# Side-chain chemistry at an antibody interface with a CRM domain-containing protein

The target is a bacterial CRM domain-containing protein: MTGKQKRFLRALASTMPAVVMIGKGGLEDAVIDSARAAITARELIKVKVLNNAPVDPEETFEELADMLGAELVQVIGHNGVLYKAKKDPKIILPR

The starting antibody Fv, numbered sequentially along its heavy chain (HC) and light chain (LC), is: VH: QITLKESGPTLVKPTQTLTLTCTVSGFSLTIRNIHWIRQPPGKALEWLGVIRHDGSTDYNAAFMSRLTITKDNSKNQVVLTMNNMDPVDTATYYCARSAQSSRYFSYWGQGTLVTVSS VL: DIQMTQSPSSLSASVGDRVTITCKASQDIDISLAWYQQKPGKAPKLLIYDADQRRTGVPDRFSGSGYGTDFTFTISSLQPEDIATYFCQQADELPLTFGQGTKLEIK

Predicted structure:
């Protein structure tokens, strides 16, 4: 993914709410399944590590991205932005 | 808590082999890449090489003939071996971690100064 | 190998000053550029990645910009705790290479 494409996705994500929450249980199977469903449906999602979660946000987002086969596009505090294009992409990346 | 710590001899004689161990904690070596980077006194950082989560390696061509990086995932240890040390190899040696697809270093060890002298 | 040339090699500034450091790559590296802070006797600390992305926990006064070969690091209002050496690092191709550093001192 080029720098132009990364910057485009970051701009799109800047106003998005988090749709996946990582809480006290960390990256348990239910959370991973929820994130997989969300990214499959939306291609671009924001995930939040709740303040009471006993996990490091940056590490957690890196691990989740690996598990989903997704790109970790951005980390801002307790929020991570993940991207995975569908076979028929909804989001059209700039060239 | 993610930590990395370098250990090994701090004084090495010219022509000897340097062996340094990076012991990691708070993450698995099967999911992250470990790099070795050195800093000669008062000089720029020099990247030496990487051992990746899958065990693959790449080395800086300037050091490749005398450099080996290995790991033991179960012991949380990454080992740097550098043959035929010379006084110009005097530096602080660091291990640092990157994500699988990243080449940025979010976590570093404290570093260990290795002096190469008669 | 990609050479990273930093400017200046040292500078002295007052608390509250705006400080600018530049880094030039010998070839196009897109946005694959990081900035590190290193205090004496300590390991480098990652401040900025992908040219302009501030790592979590890094104060807002630190920023980065650039694309291609020319990159800029800025401290908007210098604080006493910002005394350090600052380096750029390219992440585009192996071997990974670093700028020679800029030593920042307070007047």
């Amino acid at each position: 993914m080029t720098g132009k494409q990364k910057r485009f996705l970051r701009a799109l994500a800047s106003t998005m709410p988090a749709v996946v929450m990582i809480g006290k249980g960390g990256l348990e199977d239910a959370v991973i399944d929820s994130a997989r469903a969300a990214i499959t449906a939306r291609e671009l999602i924001k995930v939040k590590v709740l303040n009471n979660a006993p996990v490091d946000p940056e590490e957690t987002f890196e691990e989740l991205a690996d598990m989903l086969g997704a790109e970790l596009v951005q980390v801002i505090g307790h929020n991570g932005v993940l991207y995975k294009a569908k076979k028929d992409p909804k989001i059209i990346l700039p060239r | 808590q993610i930590t990395l710590k370098e250990s090994g001899p701090t004084l090495v004689k010219p022509t000897q082999t340097l062996t340094l161990t990076c012991t990691v904690s708070g993450f698995s070596l099967t999911i992250r890449n470990i790099h070795w980077i050195r800093q000669p006194p008062g000089k720029a950082l020099e990247w030496l090489g990487v051992i990746r989560h899958d065990g693959s390696t790449d080395y800086n061509a300037a050091f490749m003939s005398r450099l080996t990086i290995t790991k033991d995932n179960s012991k949380n240890q990454v080992v740097l071996t550098m043959n035929n040390m010379d006084p110009v190899d005097t530096a602080t040696y660091y291990c640092a971690r990157s994500a699988q697809s990243s080449r940025y270093f979010s976590y570093w060890g404290q570093g260990t100064l290795v002096t190469v002298s008669s | 190998d990609i050479q990273m040339t930093q400017s200046p090699s040292s500078l002295s500034a007052s608390v509250g000053d705006r400080v600018t450091i530049t880094c030039k790559a010998s070839q196009d590296i897109d946005i694959s550029l990081a900035w590190y802070q290193q205090k004496p006797g300590k390991a480098p600390k990652l401040l900025i990645y992908d040219a302009d992305q501030r790592r979590t926990g890094v104060p807002d006064r630190f920023s980065g910009s650039g694309y291609g070969t020319d990159f800029t690091f800025t401290i908007s209002s210098l604080q006493p705790e910002d005394i350090a050496t600052y380096f750029c690092q390219q992440a585009d191709e192996l071997p990974l290479t670093f700028g020679q550093g800029t030593k920042l001192e307070i007047k």

All structures and changes in binding described here are computational predictions, and none has been confirmed by measurement.

## The HC loops and the target's acidic helix

The first mutant combines HC I31L in CDR-H1 with HC S101K in CDR-H3, and the modelled interface improves. Neither original residue has a steady contact with the target. The leucine now grazes target D66 and the lysine just reaches the target loop at G69 and A70. HC Q100 also settles against target D66, while LC T56 loses its hydrogen bond to the backbone of target G77. Added positive charge may suit this acidic region, but the effects of the substitutions cannot be separated. Both enter the parent sequence, the best design so far, on which the next mutant is built.

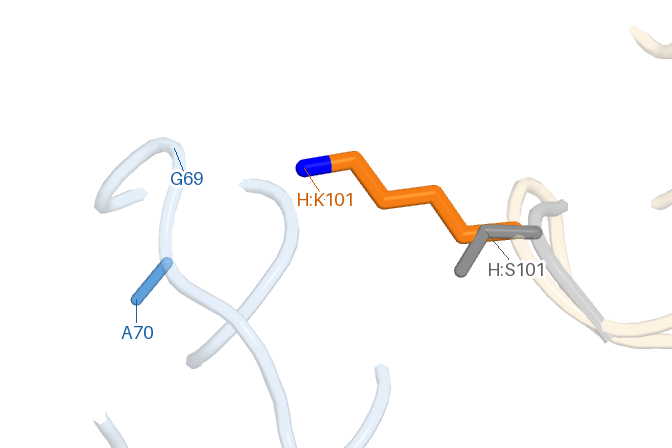
HC S101K beside target G69 and A70, with the old side chain in gray, the new one in orange and target residues in blue. These views use one predicted model apiece and draw its polar contacts as dashes; the description keeps to bonds found in a majority of the models.

With HC Y107H in CDR-H3, computed binding stays about level. The tyrosine only skims target E58 and E59, and the histidine only skims E59, so there is probably little to gain or lose between these rings. The parent sequence keeps tyrosine.

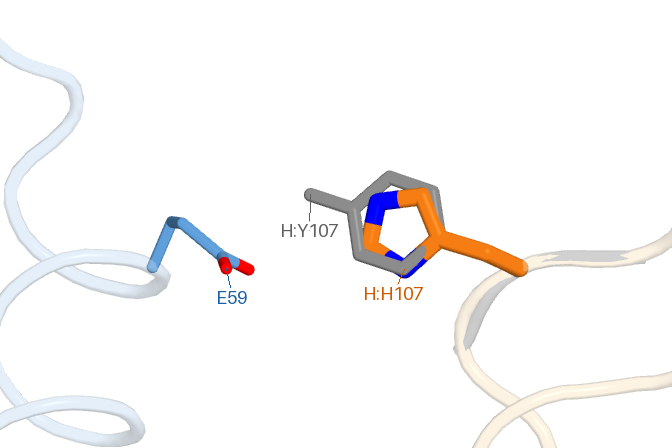
HC Y107H near target E59, with the old binder superimposed on the new pose.

HC R32K in CDR-H1 is predicted to strengthen binding. Arginine forms salt bridges with E59, E62 and D66 on the target's acidic helix. Lysine gives up E59, keeps the others and lies against D66. Nearby, HC L31 meets target M67 and HC Q100 gains backbone-mediated hydrogen bonds with target D66, although the LC loses polar contacts with target R7 and Q74. The slimmer cation may let the HC loops sit more snugly on the helix. HC K32 is carried forward.

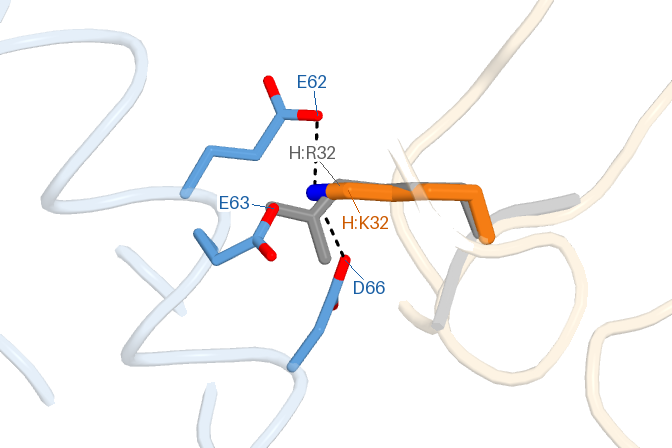
HC R32K with target E62, E63 and D66, the old binder overlaid on the new pose.

## The basic and acidic surfaces of the target

LC I31M in CDR-L1 leaves the prediction essentially unchanged. Isoleucine rests on target G3, whereas methionine extends across the basic helical residues K6, R7 and R10 as well. LC D50 meanwhile loses its packing against target K6. The wider contact brings no evident advantage, and isoleucine stays.

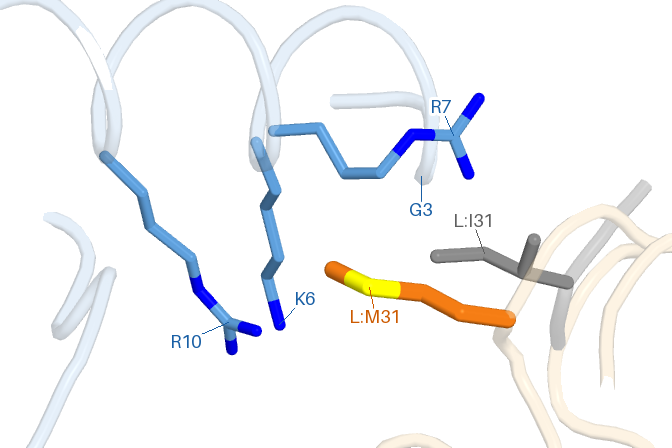
LC I31M among target G3, K6, R7 and R10.

When HC K32N is introduced, computed binding goes down sharply. The short, neutral asparagine only brushes target D66, and the lysine's salt bridges to target E62 and D66 disappear. HC Q100 also loses its hydrogen bond to the D66 backbone. Since both lysine and arginine form these bridges, the position appears to need length together with positive charge. Lysine is retained.

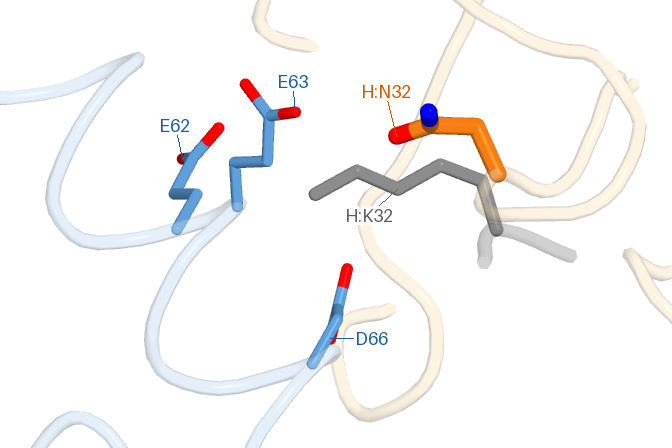
HC K32N facing target E62, E63 and D66.

The double mutant HC L31R with HC Y107R comes out about even with the parent sequence. HC R31 preserves the leucine's contact with target M67 and adds a salt bridge to target E63. HC R107 forms a salt bridge with target E59, replacing the hydrogen bond and packing that tyrosine makes in the current parent sequence. The cost of desolvating the new charges may offset their attraction. Neither substitution is kept.

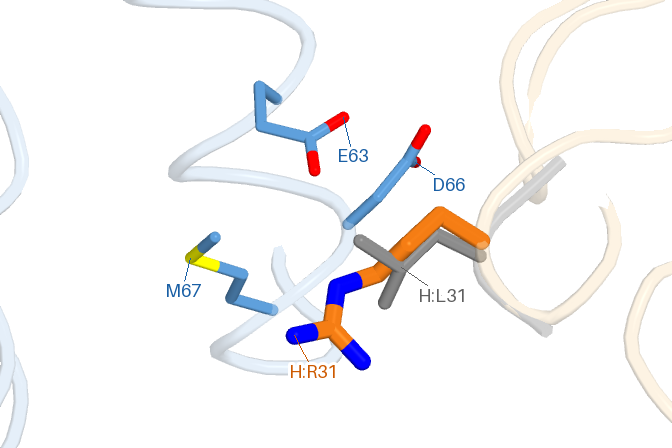
HC L31R alongside target E63, D66 and M67.

Pairing HC K32R with HC N33H, both in CDR-H1, is predicted to weaken binding. Arginine recovers the bridge to target E59, but HC L31 leaves target M67 and HC Q100 loses its hydrogen bonds with target D66. Neither residue at HC position 33 engages the target steadily. Reversal of the earlier lysine substitution is the likely cause, though an indirect effect of the histidine is possible. The parent sequence stands.

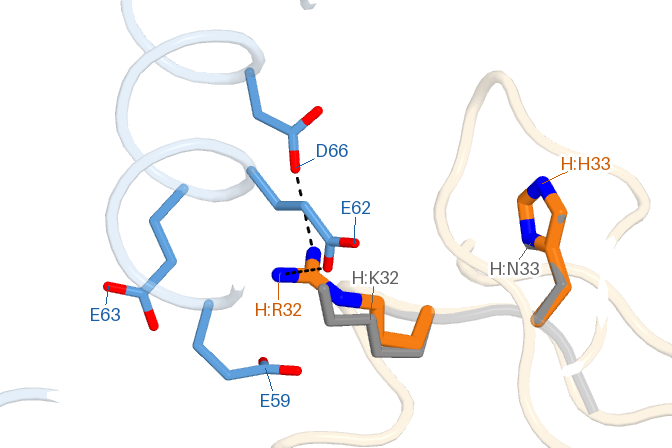
HC K32R and HC N33H with target E59, E62, E63 and D66, the old binder superimposed on the new pose.

HC Y107H, now tested in the presence of HC K32, again makes no appreciable difference to computed binding. Histidine preserves the hydrogen bond to target E59 but not the tyrosine's packing against it, which suggests that this packing contributes little. Tyrosine remains.

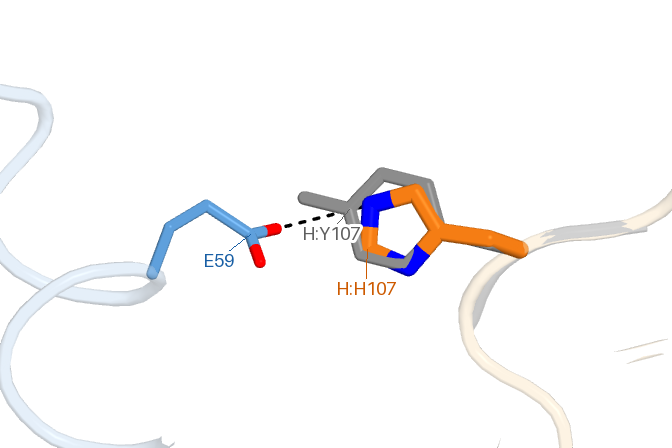
HC Y107H next to target E59.

With HC L31E, the modelled interface deteriorates markedly. Leucine's hydrophobic contact with target M67 gives way to a carboxylate close to target E63, and both HC K32 and HC Q100 lose some contact with target D66. Because arginine was tolerated here in a double mutant, repulsion between like charges is a likelier explanation than polarity alone. Leucine is kept.

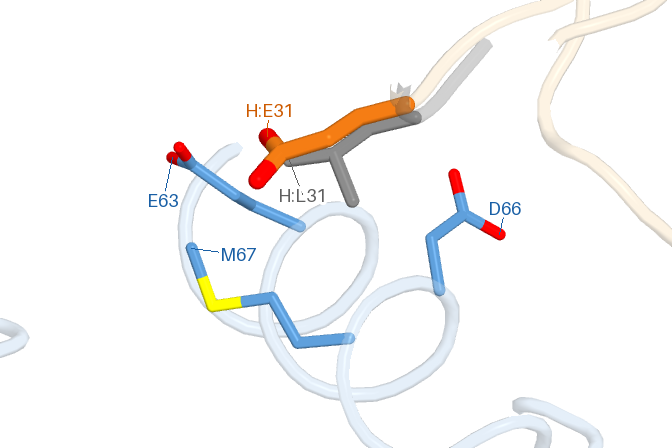
HC L31E with target E63, D66 and M67.

## CDR-H3 and the LC loops

The mutant carrying HC K101A and LC I31L comes out behind in the prediction. In the parent sequence the lysine lies against target A70 and E71, while alanine reaches only E71. The LC leucine keeps target G3 and adds R7, but LC D50 no longer packs against target K6. Reduced coverage by CDR-H3 could explain the result, yet either substitution may be responsible, and neither is adopted.

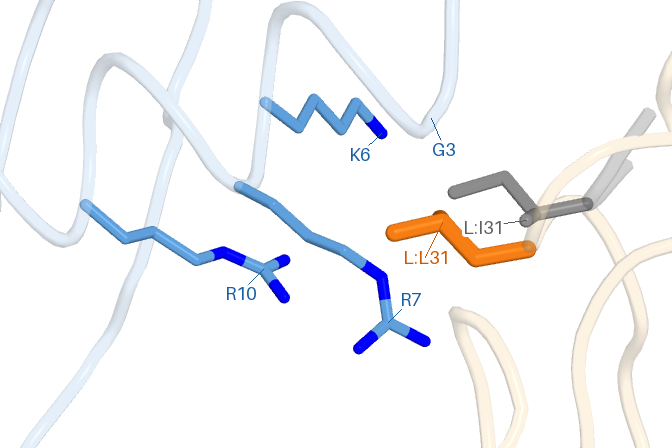
LC I31L beside target G3, K6, R7 and R10.

HC K101Y is roughly equivalent to the parent sequence by the score. Tyrosine covers target A70 and E71 as lysine does, suggesting that reach matters more here than charge. Lysine stays in place.

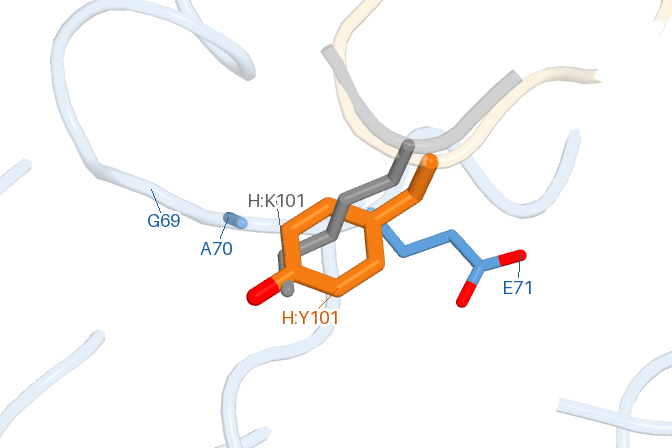
HC K101Y near target G69, A70 and E71.

HC Q100Y in CDR-H3 together with LC D50G in CDR-L2 is predicted to weaken binding greatly. In the parent sequence, the glutamine packs and hydrogen-bonds with target D66, and the aspartate forms salt bridges with target K6 and R10. The mutant cannot be placed reliably on the target, so its contacts offer no explanation. Glycine necessarily removes the carboxylate, and tyrosine may fit poorly, but their shares are unknown. Both are discarded.

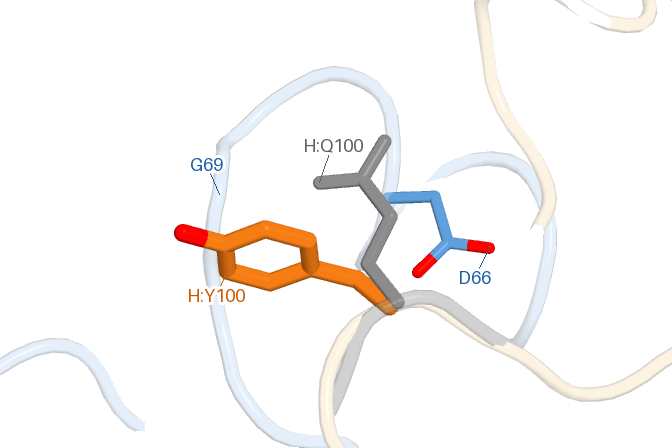
HC Q100Y with target D66 and G69, the mutant overlaid on the earlier design's pose.

Combining HC Y107M with LC D50N gives a mutant that is far inferior by the score. Methionine loses the tyrosine's hold on target E59 and finds no other steady partner. Asparagine, though close to aspartate in size, offers only a hydrogen bond to target K6 in place of the salt bridges to K6 and R10. Lost negative charge is a plausible cause, although this pair does not isolate it. The parent sequence is unchanged.

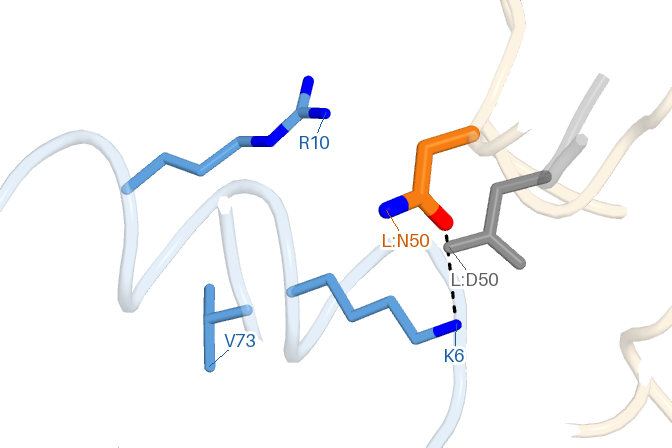
LC D50N with target K6, R10 and V73.

## HC and LC positions facing the charged helices

With HC K32H, computed binding goes down steeply. Histidine hydrogen-bonds to target D66 but forms neither of the lysine's salt bridges, and CDR-H3 loses contacts with target E59 and E71. Being shorter than lysine and mostly uncharged at neutral pH, histidine probably shares the shortcomings of asparagine here. HC K32 is retained.

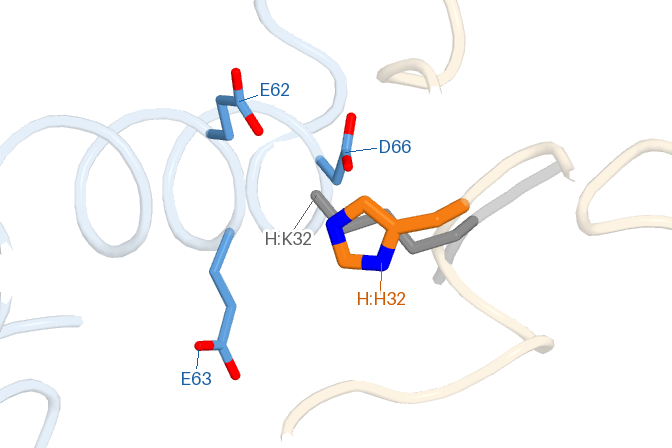
HC K32H opposite target E62, E63 and D66.

LC D50V comes out far behind in the prediction. Valine makes only glancing contact with target K6 and R10, whose charges the aspartate had paired with. Across the interface, HC R97 and HC A99 lose contacts with target E62, and HC L31 with target M67. This single substitution isolates the position and, in line with the glycine and asparagine mutants, points to a need for the carboxylate. Aspartate stays.

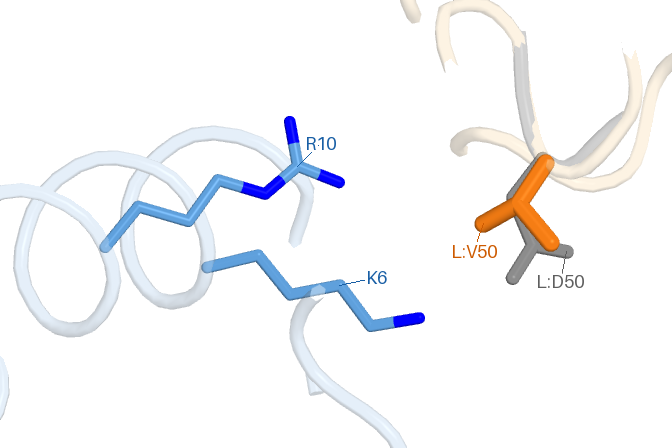
LC D50V with target K6 and R10, the old binder superimposed on the new pose.

When HC Y107R accompanies LC I31N, the modelled interface deteriorates. Arginine again trades the tyrosine's contacts with target E59 for a salt bridge. Asparagine replaces isoleucine's packing on target G3 with faint contacts to G3, R7 and R10, and HC R97 and HC A99 lose their interactions with target E62. The earlier tolerance of HC R107 casts suspicion on the polar asparagine, but neither substitution is tested alone. Neither is carried forward.

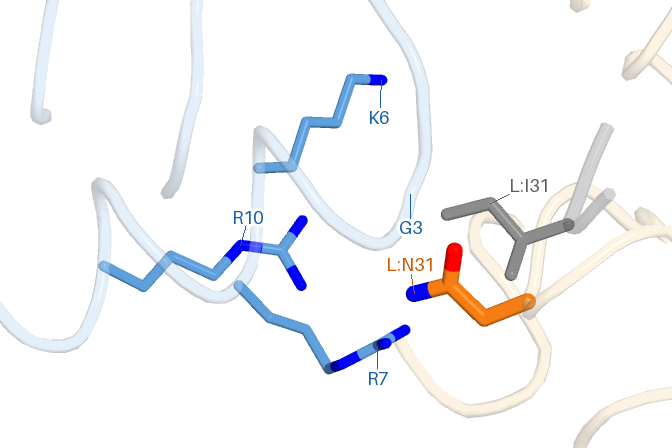
LC I31N among target G3, K6, R7 and R10.

With HC S106R in CDR-H3, computed binding goes up. Serine scarcely reaches target E62, whereas arginine lies along target E58 and forms salt bridges with E58, E59 and E62, at the cost of a hydrogen bond from LC T56 to E58. Its length and broad guanidinium group seem well matched to this cluster of carboxylates, and unlike HC R107 it replaces a side chain that was doing little. HC R106 joins the parent sequence.

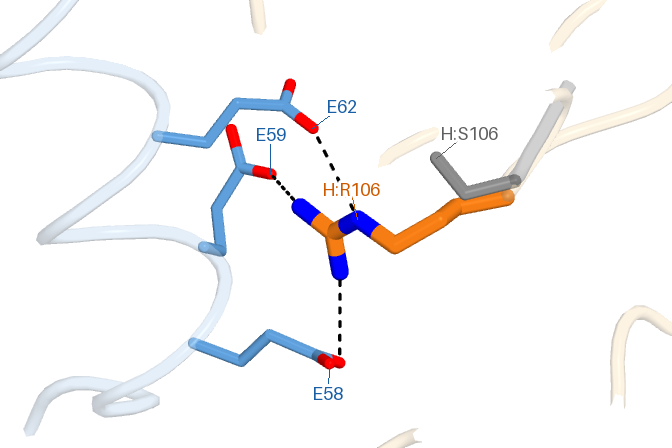
HC S106R facing target E58, E59 and E62.

## The interface as a whole

The best design carries HC I31L, R32K, S101K and S106R with an unchanged LC. It comes out far ahead of the starting design in the prediction, and its interface is modelled with confidence.

Its sequence is: VH: QITLKESGPTLVKPTQTLTLTCTVSGFSLTLKNIHWIRQPPGKALEWLGVIRHDGSTDYNAAFMSRLTITKDNSKNQVVLTMNNMDPVDTATYYCARSAQKSRYFRYWGQGTLVTVSS VL: DIQMTQSPSSLSASVGDRVTITCKASQDIDISLAWYQQKPGKAPKLLIYDADQRRTGVPDRFSGSGYGTDFTFTISSLQPEDIATYFCQQADELPLTFGQGTKLEIK

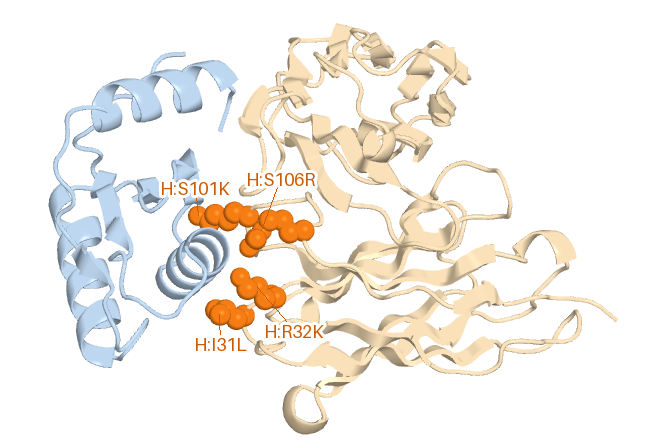
The final complex, with the target in pale blue, the binder in pale orange and the side chains that differ from the start as orange spheres.

The predictions favor a binder that complements both charged surfaces of the target. Opposite target E58, E59, E62 and D66, they favor long, positive side chains: lysine in preference to arginine at HC 32, and arginine at HC 106. HC R97 and LC R55 also form salt bridges there, though neither is varied. Opposite target K6 and R10, they favor the negative charge of LC D50.

Around these charges, the preferred model places HC L31 on target M67, HC Q100 on target D66 and a hydrophobic residue at LC 31 on target G3. Lysine and tyrosine serve about equally at HC 101, as do tyrosine and histidine at HC 107. The predictions argue against short or neutral residues at HC 32, an acid at HC 31 and loss of the carboxylate at LC 50. They also caution against judging a substitution by its added contacts alone, since wider packing or a new salt bridge can leave computed binding where it was.